Biochemist: We are looking at a minibinder of 82 residues against a secretion system C-terminal sorting domain-containing protein from Flammeovirga. This may be only one domain of the full protein.
Target sequence: MGNPIDTSTEISEFKIENGMIHWTTSKEIDNKEFIIESSIDGETWNVVEHLEGRQFSDIKREYSYQLKQPEVTTYFRLKREDMEGKKQTYDKVLVYEVLGEKPYLSYSVEGQHLNFKTNDGNINVTILNALGQEEHQEYTKDGESIELSDGVYFIKMTSAHQHLFEQVIIK
Starting binder sequence: MPLFTVSADYDDNGRDYARALDDLLMRALREYLARGLTEPPSFRFDLRYEDGRPVVEVSSRSFRTRVTLRDGRVTLTVFRRR

Computed backbone of the complex, before any changes:
């Protein structure tokens, strides 16, 4: 059982099997709904689906969601929302692996342009100056570029499977 | 003998492994700058999940590196490249 003001829904067996996301609850207390979220980079999460919960249940309940075949390797997590609107994230992250070309994330410098290439989803780019101070953060994607003035930068780049940090010199 | 070691905590519920790696990178950058190292910093982490559990690997063009993930903590150890 949870704490003395137990508003917890107890989730277990959160998994992907046969193209479906499954989970089980042993009890549901004040539970409005479950929320399935997905991410391709493990940092930015988007709502996939809402599934109605059982406001009160003291018996085992089973839930499932049919995956709509992701085009790239995708992470999934489960949230629940209580009747007061408070959300809590279940501690396990699922992965739907999409077989194909090995994930890659790379960049090139052409003049004052920092160009990106990836097959690994959107790229979260953070640009730091030579003192390690963040100057800019943005999302970008395969085939796009960022223009930077001359200087020495530290570039952090994050995609679904790759977290890259390197010094880059723009001349 | 390592040049430096840095650690970051991750959430016991496993929610924020990518955020923990980001924190670890920023801690590594601070150590790199504080020590006045001349090798260009370069770190690449591969984060994947096996049976719902995170697996992290690290590589670097400038350093030899080791990463461990256990007991709510991720640790990066950085060595001079040979």
């Amino acid at each position: 059982m949870g704490n003395p003001i137990d508003t917890s829904t107890e989730i277990s067996e959160f998994k992907i099997e046969n193209g479906m996301i499954h989970w089980t609850t042993s009890k549901e207390i004040d539970n409005k709904e479950f929320i399935i979220e997905s991410s391709i980079d493990g940092e930015t999460w988007n709502v996939v689906e809402h599934l109605e919960g059982r406001q009160f249940s003291d018996i085992k309940r089973e839930y499932s969601y049919q995956l709509k075949q992701p085009e790239v390797t995708t992470y999934f997590r489960l949230k629940r929302e209580d009747m007061e609107g408070k959300k809590q994230t279940y501690d396990k992250v699922l992965v739907y692996e999409v077989l194909g070309e090995k994930p890659y994330l790379s960049y090139s410098v052409e003049g004052q342009h920092l160009n990106f290439k990836t097959n690994d989803g959107n790229i979260n780019v953070t640009i730091l100056n030579a003192l390690g101070q963040e100057e800019h953060q943005e999302y970008t994607k395969d085939g796009e570029s960022i223009e930077l003035s001359d200087g020495v930068y530290f570039i952090k780049m994050t995609s679904a499977h790759q977290h890259l940090f390197e010094q880059v010199i723009i001349k | 003998m390592p040049l430096f070691t840095v650690s970051a905590d991750y959430d016991d519920n496993g929610r924020d492994y990518a955020r923990a790696l980001d924190d670890l990178l920023m801690r590594a950058l601070r150590e790199y700058l504080a020590r006045g190292l001349t090798e260009p910093p370069s770190f690449r982490f591969d984060l994947r999940y096996e049976d719902g559990r995170p697996v992290v690997e690290v590589s670097s063009r400038s350093f030899r590196t080791r990463v461990t993930l256990r007991d709510g903590r991720v640790t990066l150890t950085v060595f001079r490249r040979r």
Where on the target does the binder sit, and how far can we trust the picture?

Structural biologist: It covers a face built mostly from target strands. F154, F165 and L128 give that face a greasy patch, and K156, E166, H163 and Q162 surround it with charged and polar groups. Loops carrying E43 and D91 lie at the edges. The binder uses helix 1 and strand 2, and strand 2 pairs backbone to backbone with the target at H161, H163, F165 and Q167. Structures and outcomes alike are computed by a prediction model, and no experiment has checked them.

Biochemist: Start with A18->S, on helix 1. What does a hydroxyl do there?

Structural biologist: The variant is predicted to bind better, and it becomes the best design so far. A18 makes only slight contact with the target's G42, E43 and H163, whereas S18 hydrogen-bonds to H163. The likely reason is that a small polar side chain gives H163 a partner that alanine cannot.

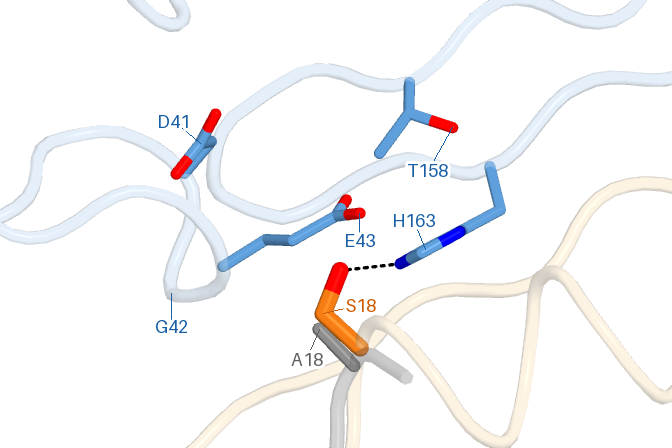
Close-up of A18->S with target residues D41, G42, E43, T158 and H163; the old side chain is gray, the new one orange and the target blue. Dashes in these pictures mark polar contacts in a single prediction; a bond that most other predictions lack is treated as absent in the text.

Biochemist: One turn further along helix 1 is D22. What if D22->Q removes its charge but keeps it polar?

Structural biologist: Predicted affinity falls sharply, so D22 stays. The aspartate hydrogen-bonds to T158 and H163 on the target. Q22 makes neither bond and only grazes those residues and K156. Losing a negative charge beside a lysine probably hurts too.

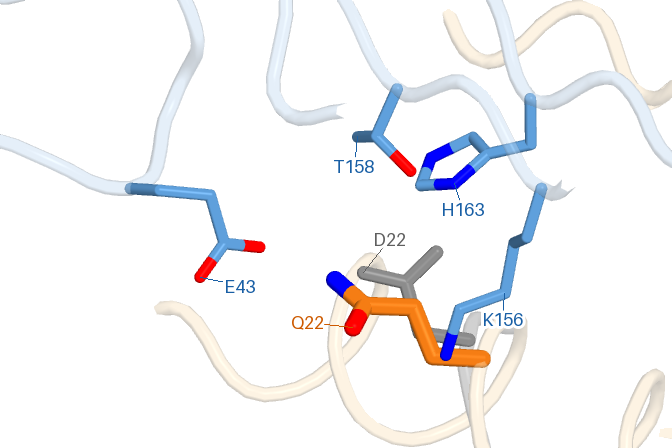
Close-up of D22->Q with target residues E43, K156, T158 and H163.

Biochemist: Now strand 2, with L47->F. Does a bigger hydrophobic side chain matter?

Structural biologist: Hardly: the variant ranks about level with the best design so far, which is kept. Residue 47 pairs with H161 of the target through its backbone, and that bond is the same with either side chain. This may be why the swap is tolerated.

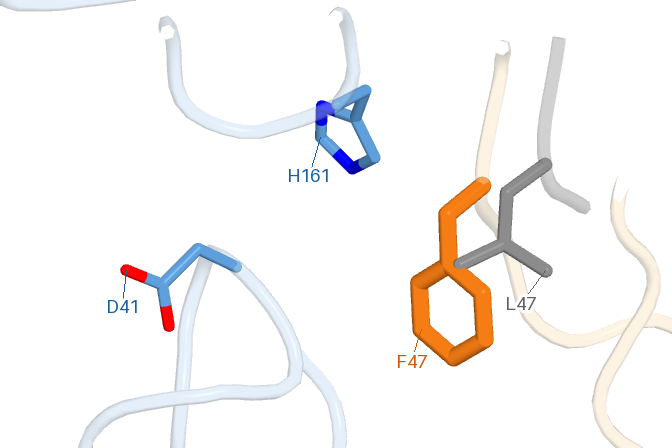
Close-up of L47->F with target residues D41 and H161.

Biochemist: Next, two substitutions together, L25->E/S42->M. One puts a charge on helix 1, and the other puts a longer, greasier side chain at the start of strand 2.

Structural biologist: The pair comes out far behind in the prediction and is dropped. L25 rests against K156, H163 and F165, but E25 keeps only F165. S42 hydrogen-bonds to E166, and M42 touches E166 without that bond. A charge facing F165 is a plausible problem, but the two effects cannot be separated here.

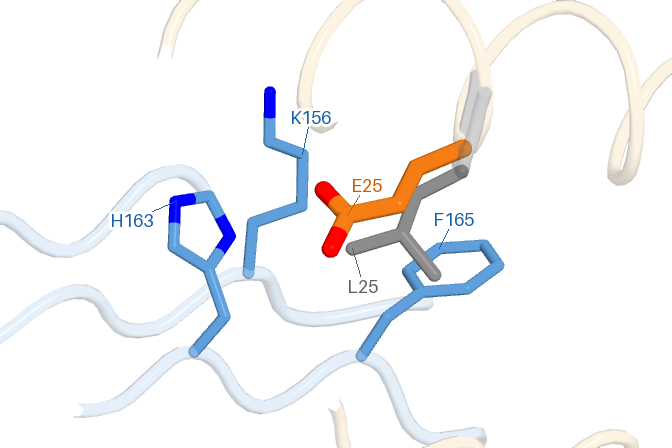
Close-up of L25->E with target residues K156, H163 and F165.

Biochemist: Then take position 42 alone, with S42->Y. Tyrosine is much larger but still has a hydroxyl.

Structural biologist: It is expected to hurt badly, and S42 remains. Y42 reaches L164 as well as E166, yet the serine's hydrogen bond to E166 is gone. That loss may contribute, though the added contact makes the size of the drop hard to explain.

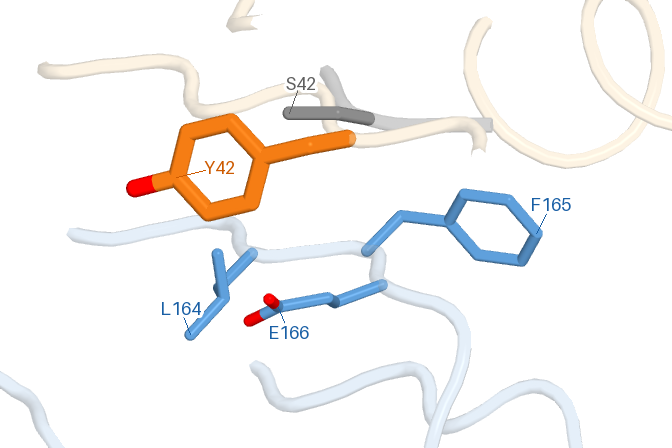
Close-up of S42->Y with target residues L164, F165 and E166.

Biochemist: What about Y32->H, towards the end of helix 1?

Structural biologist: No real change in predicted affinity, and the best design so far stands. Neither Y32 nor H32 holds a steady contact with the target in these models. S42 loses its packing against E166, apparently at little cost.

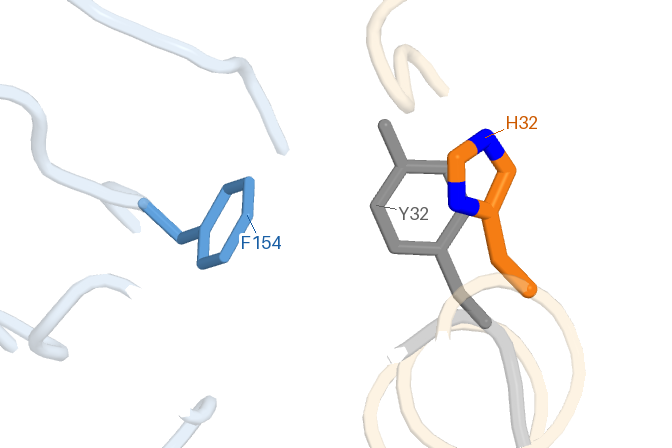
Close-up of Y32->H with target residue F154.

Biochemist: And Y32->N, which is smaller and has no ring?

Structural biologist: This variant also ranks about the same, and Y32 is retained. N32 makes no steady target contact either. Nearby, P41 loses its contact with Q167 and S42 its packing against E166. With so little contact at position 32 to begin with, a neutral result is unsurprising.

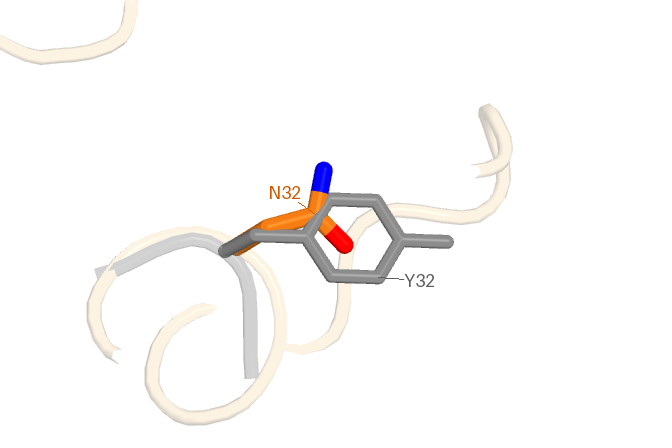
Close-up of Y32->N, with the old binder laid onto the new pose and no target residue close enough to be drawn.

Biochemist: Back to the middle of helix 1, with L21->F/L29->R. One enlarges a hydrophobic side chain, and the other swaps one for a positive charge.

Structural biologist: Together they are predicted to bind far worse, so neither is carried forward. L21 sits against H163, and L29 against F154 and F165. In the variant, neither position is placed with confidence. Arginine looks a poor match for two phenylalanines, but the pair does not show which substitution does the damage.

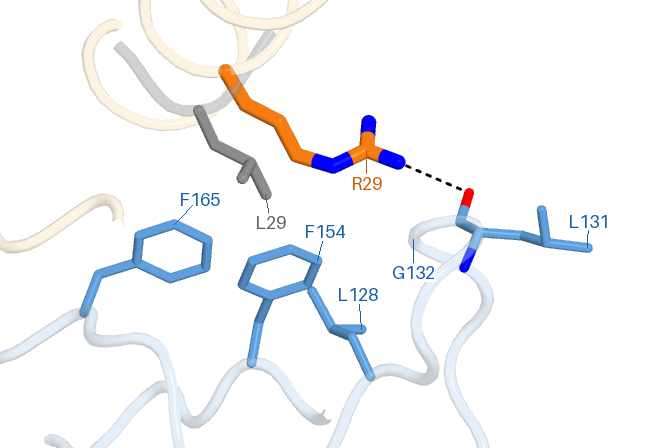
Close-up of L29->R with target residues L128, L131, G132, F154 and F165.

Biochemist: Another pair is N13->R/F43->L. The first is in a loop near the target's D91, and the second is on strand 2.

Structural biologist: The prediction puts it level with the best design so far, which is unchanged. R13 forms a salt bridge with D91, which N13 only brushes. L43 keeps the backbone pairing with F165. So the new salt bridge brings no visible net gain, though one substitution could be masking the other.

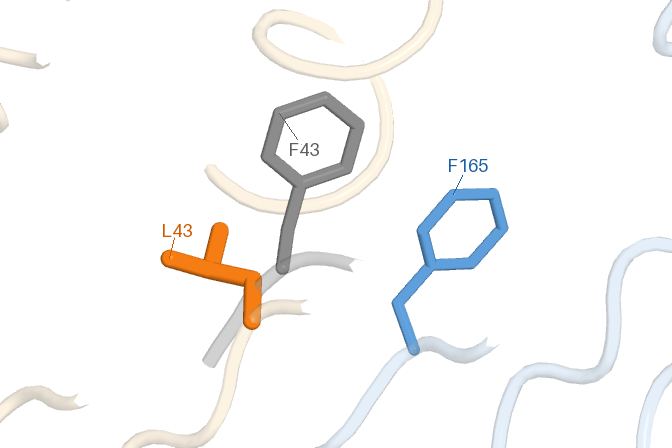
Close-up of F43->L with target residue F165.

Biochemist: Next is A8->R/P41->F. Residue 8 is on strand 1, and residue 41 is in the loop leading into strand 2.

Structural biologist: The pair comes out ahead in the prediction and is carried forward. F41 lies against F154, F165 and E166, and it keeps the backbone bond to Q167 that P41 makes. R8, like A8, has no steady target contact. An aromatic ring beside two phenylalanines is a sensible fit, but this variant alone cannot divide the credit.

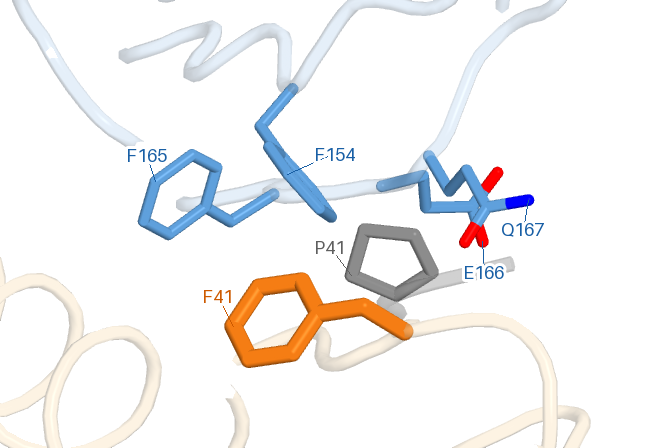
Close-up of P41->F with target residues F154, F165, E166 and Q167.

Biochemist: So test it by going back: F41->P, with R8 left in place.

Structural biologist: That ranks worse, and F41 stays. P41 still touches F154 and F165 and still makes the backbone bond to Q167, but it gives up E166. Because only residue 41 changes, phenylalanine itself appears to help. With the backbone bond present either way, its larger aromatic side chain is the likelier reason.

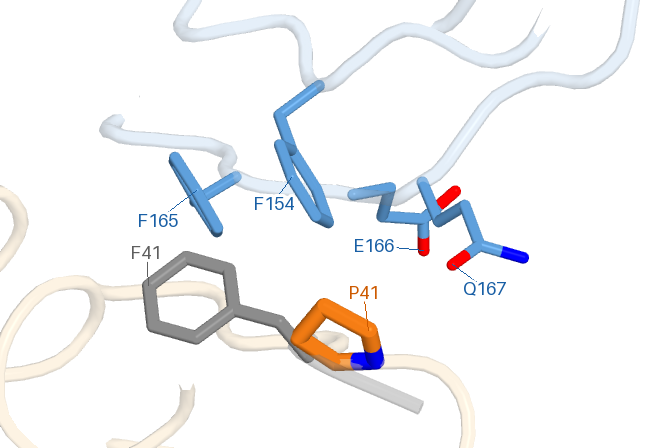
Close-up of F41->P with target residues F154, F165, E166 and Q167.

Biochemist: Return to position 25 with a mild trim, L25->V.

Structural biologist: Predicted affinity is essentially unchanged, so the leucine is kept. L25 touches H163 and F165, and V25 holds on to F165 alone. A slightly smaller hydrophobic side chain seems to be enough here.

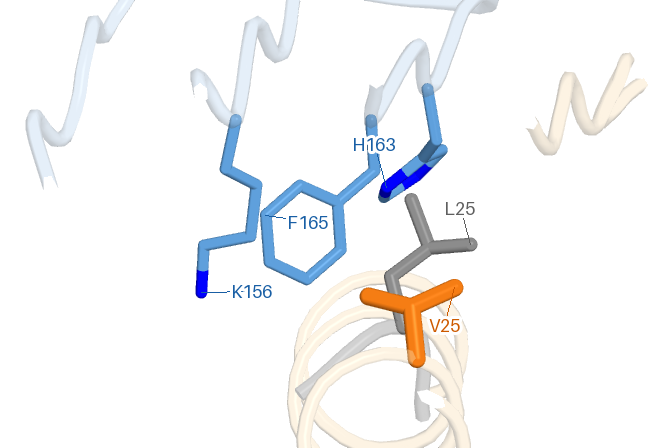
Close-up of L25->V with target residues K156, H163 and F165.

Biochemist: Now D12->S/F43->G, which shortens a loop side chain and removes the one at position 43 altogether.

Structural biologist: The pair is expected to hurt a great deal, and it is rejected. D12 has only a slight contact with the target's K92, while F43 pairs through its backbone with F165. Neither new residue is confidently placed, so that pairing is no longer seen. Glycine's flexibility in a strand may be to blame, but the two substitutions were not tested apart.

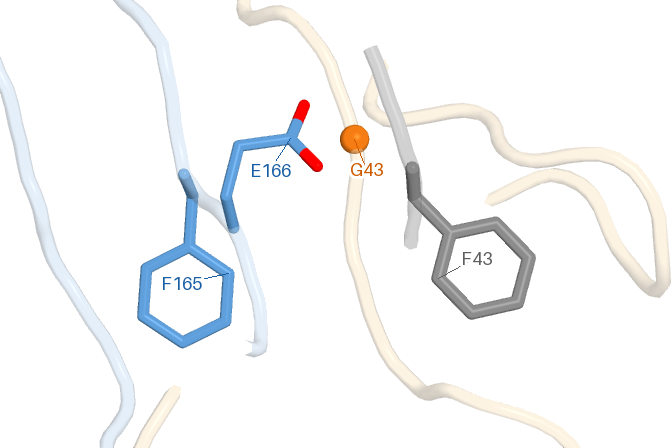
Close-up of F43->G with target residues F165 and E166.

Biochemist: At position 42, how does S42->I do, with a purely hydrophobic side chain?

Structural biologist: It is predicted to bind worse, and the serine stays. I42 still rests against E166 but cannot hydrogen-bond to it through its side chain. F41 also loses its contact with E166. A greasy group next to a charged glutamate is a reasonable explanation.

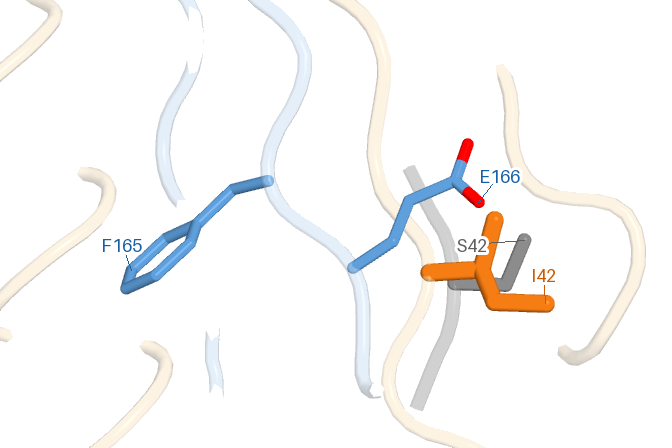
Close-up of S42->I with target residues F165 and E166.

Biochemist: And L25->Y, a larger side chain that can also hydrogen-bond?

Structural biologist: The variant falls behind the best design so far, which keeps L25. On its own, Y25 looks good: it touches H163 and F165 and hydrogen-bonds to the backbone of H163. Around it, though, S18 loses its bond to H163, L21 its contact with H163, and D22 its bond to T158. The extra bulk may cost more at its neighbors than it earns.

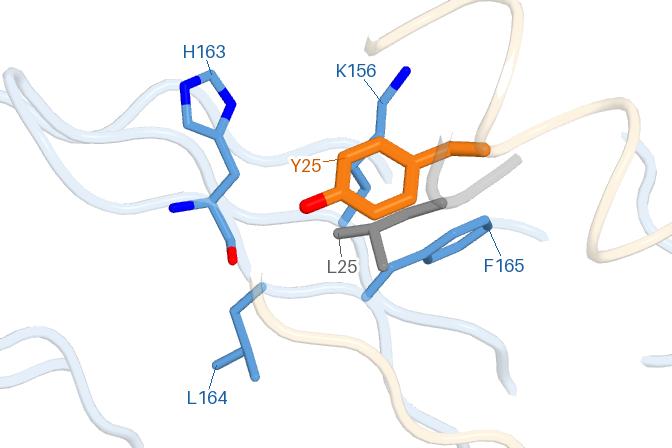
Close-up of L25->Y with target residues K156, H163, L164 and F165.

Biochemist: Position 43 again, this time alone: F43->K.

Structural biologist: Predicted affinity drops steeply, so F43 remains. K43 keeps the backbone pairing with F165, and R44 even gains a salt bridge with E166. Against that, L21 loses H163 and D22 loses T158. Since the pairing survives, the charged side chain itself seems unwelcome.

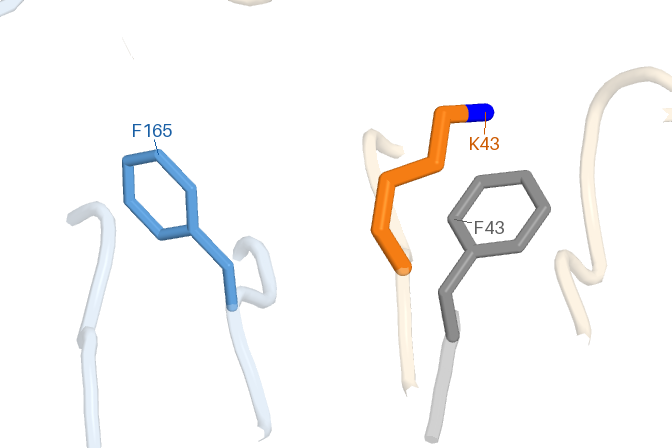
Close-up of F43->K with target residue F165.

Biochemist: Does S42->Y behave any differently now that F41 and R8 are in place?

Structural biologist: Yes. It now ranks about the same as the best design so far, where earlier it was far behind. It still gives no improvement, so S42 is kept. The contacts match the earlier attempt: Y42 touches L164 and E166 and loses the hydrogen bond. That loss cannot settle the outcome by itself, and the contacts do not show why the new background is more forgiving.

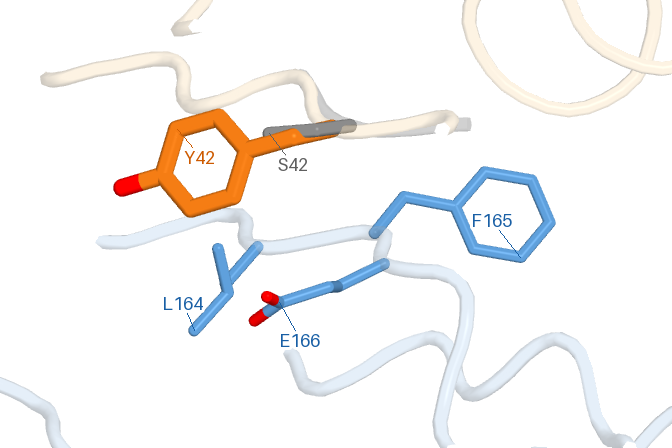
Close-up of S42->Y in the later background, with target residues L164, F165 and E166.

Biochemist: Next along strand 2 is R44->Q, which gives up a positive charge.

Structural biologist: The variant is predicted to bind better and becomes the best design so far. R44 hydrogen-bonds to Q162 and to the backbone of L105, and it lies against L164. Q44 keeps Q162 and L164 but loses L105. Nearby, D46 now rests against Q162 and Y49 against Y75. A neutral side chain evidently suffices beside Q162, but the contacts do not fully explain the gain.

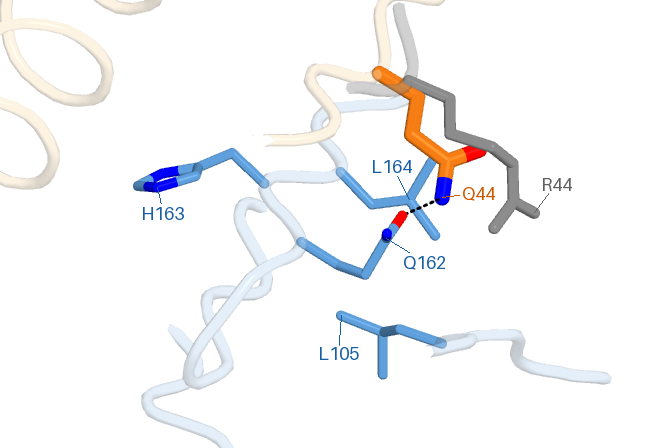
Close-up of R44->Q with target residues L105, Q162, H163 and L164.

Biochemist: Which design finishes on top, then?

Structural biologist: The one just described, carrying A8->R, A18->S, P41->F and R44->Q. It ranks far better than the starting design, and its interface is predicted with confidence.
Final binder sequence: MPLFTVSRDYDDNGRDYSRALDDLLMRALREYLARGLTEPFSFQFDLRYEDGRPVVEVSSRSFRTRVTLRDGRVTLTVFRRR

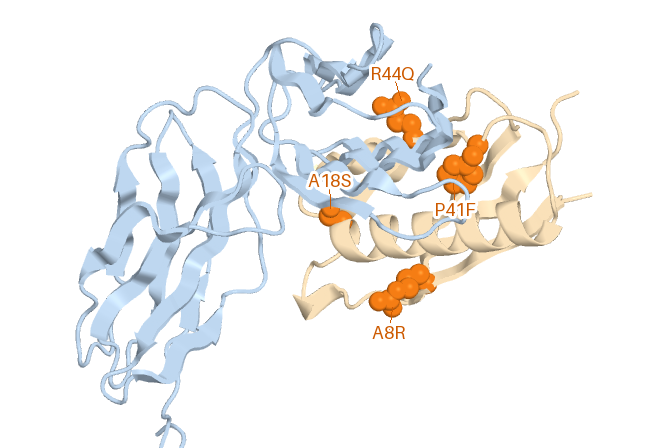
The whole final complex, with the target in pale blue, the binder in pale orange, and the side chains that differ from the start as orange spheres.

Biochemist: What does this target want from a binder?

Structural biologist: The predictions favor a strand that pairs with the target's backbone from H161 to Q167, and a helix that covers F154 and F165.

On the helix, position 22 needs its aspartate, near K156, T158 and H163. Position 18 suits a small hydroxyl that can reach H163. Position 25 wants a modest hydrophobic side chain: leucine and valine do equally well, and tyrosine does worse. Glutamate fails there too, but only in a pair. L29 probably needs to stay hydrophobic, although its arginine was also tested only in company.

Leading into the strand, position 41 favors phenylalanine over proline. Position 42 is best left as serine, since isoleucine hurts and tyrosine ranges from harmful to neutral depending on its surroundings. Position 43 should avoid lysine. Leucine looks tolerable and glycine risky, both judged from pairs. Position 44 prefers neutral glutamine to arginine.

Positions 32 and 47 tolerate the changes tried. The benefit of R8 remains unproven, because it never touches the target steadily and was never tested without F41.

The broader lesson is to avoid placing charge against the phenylalanine patch, and not to count contacts as gains by themselves. Y25 and K43 both come with new bonds, yet both are predicted to weaken binding.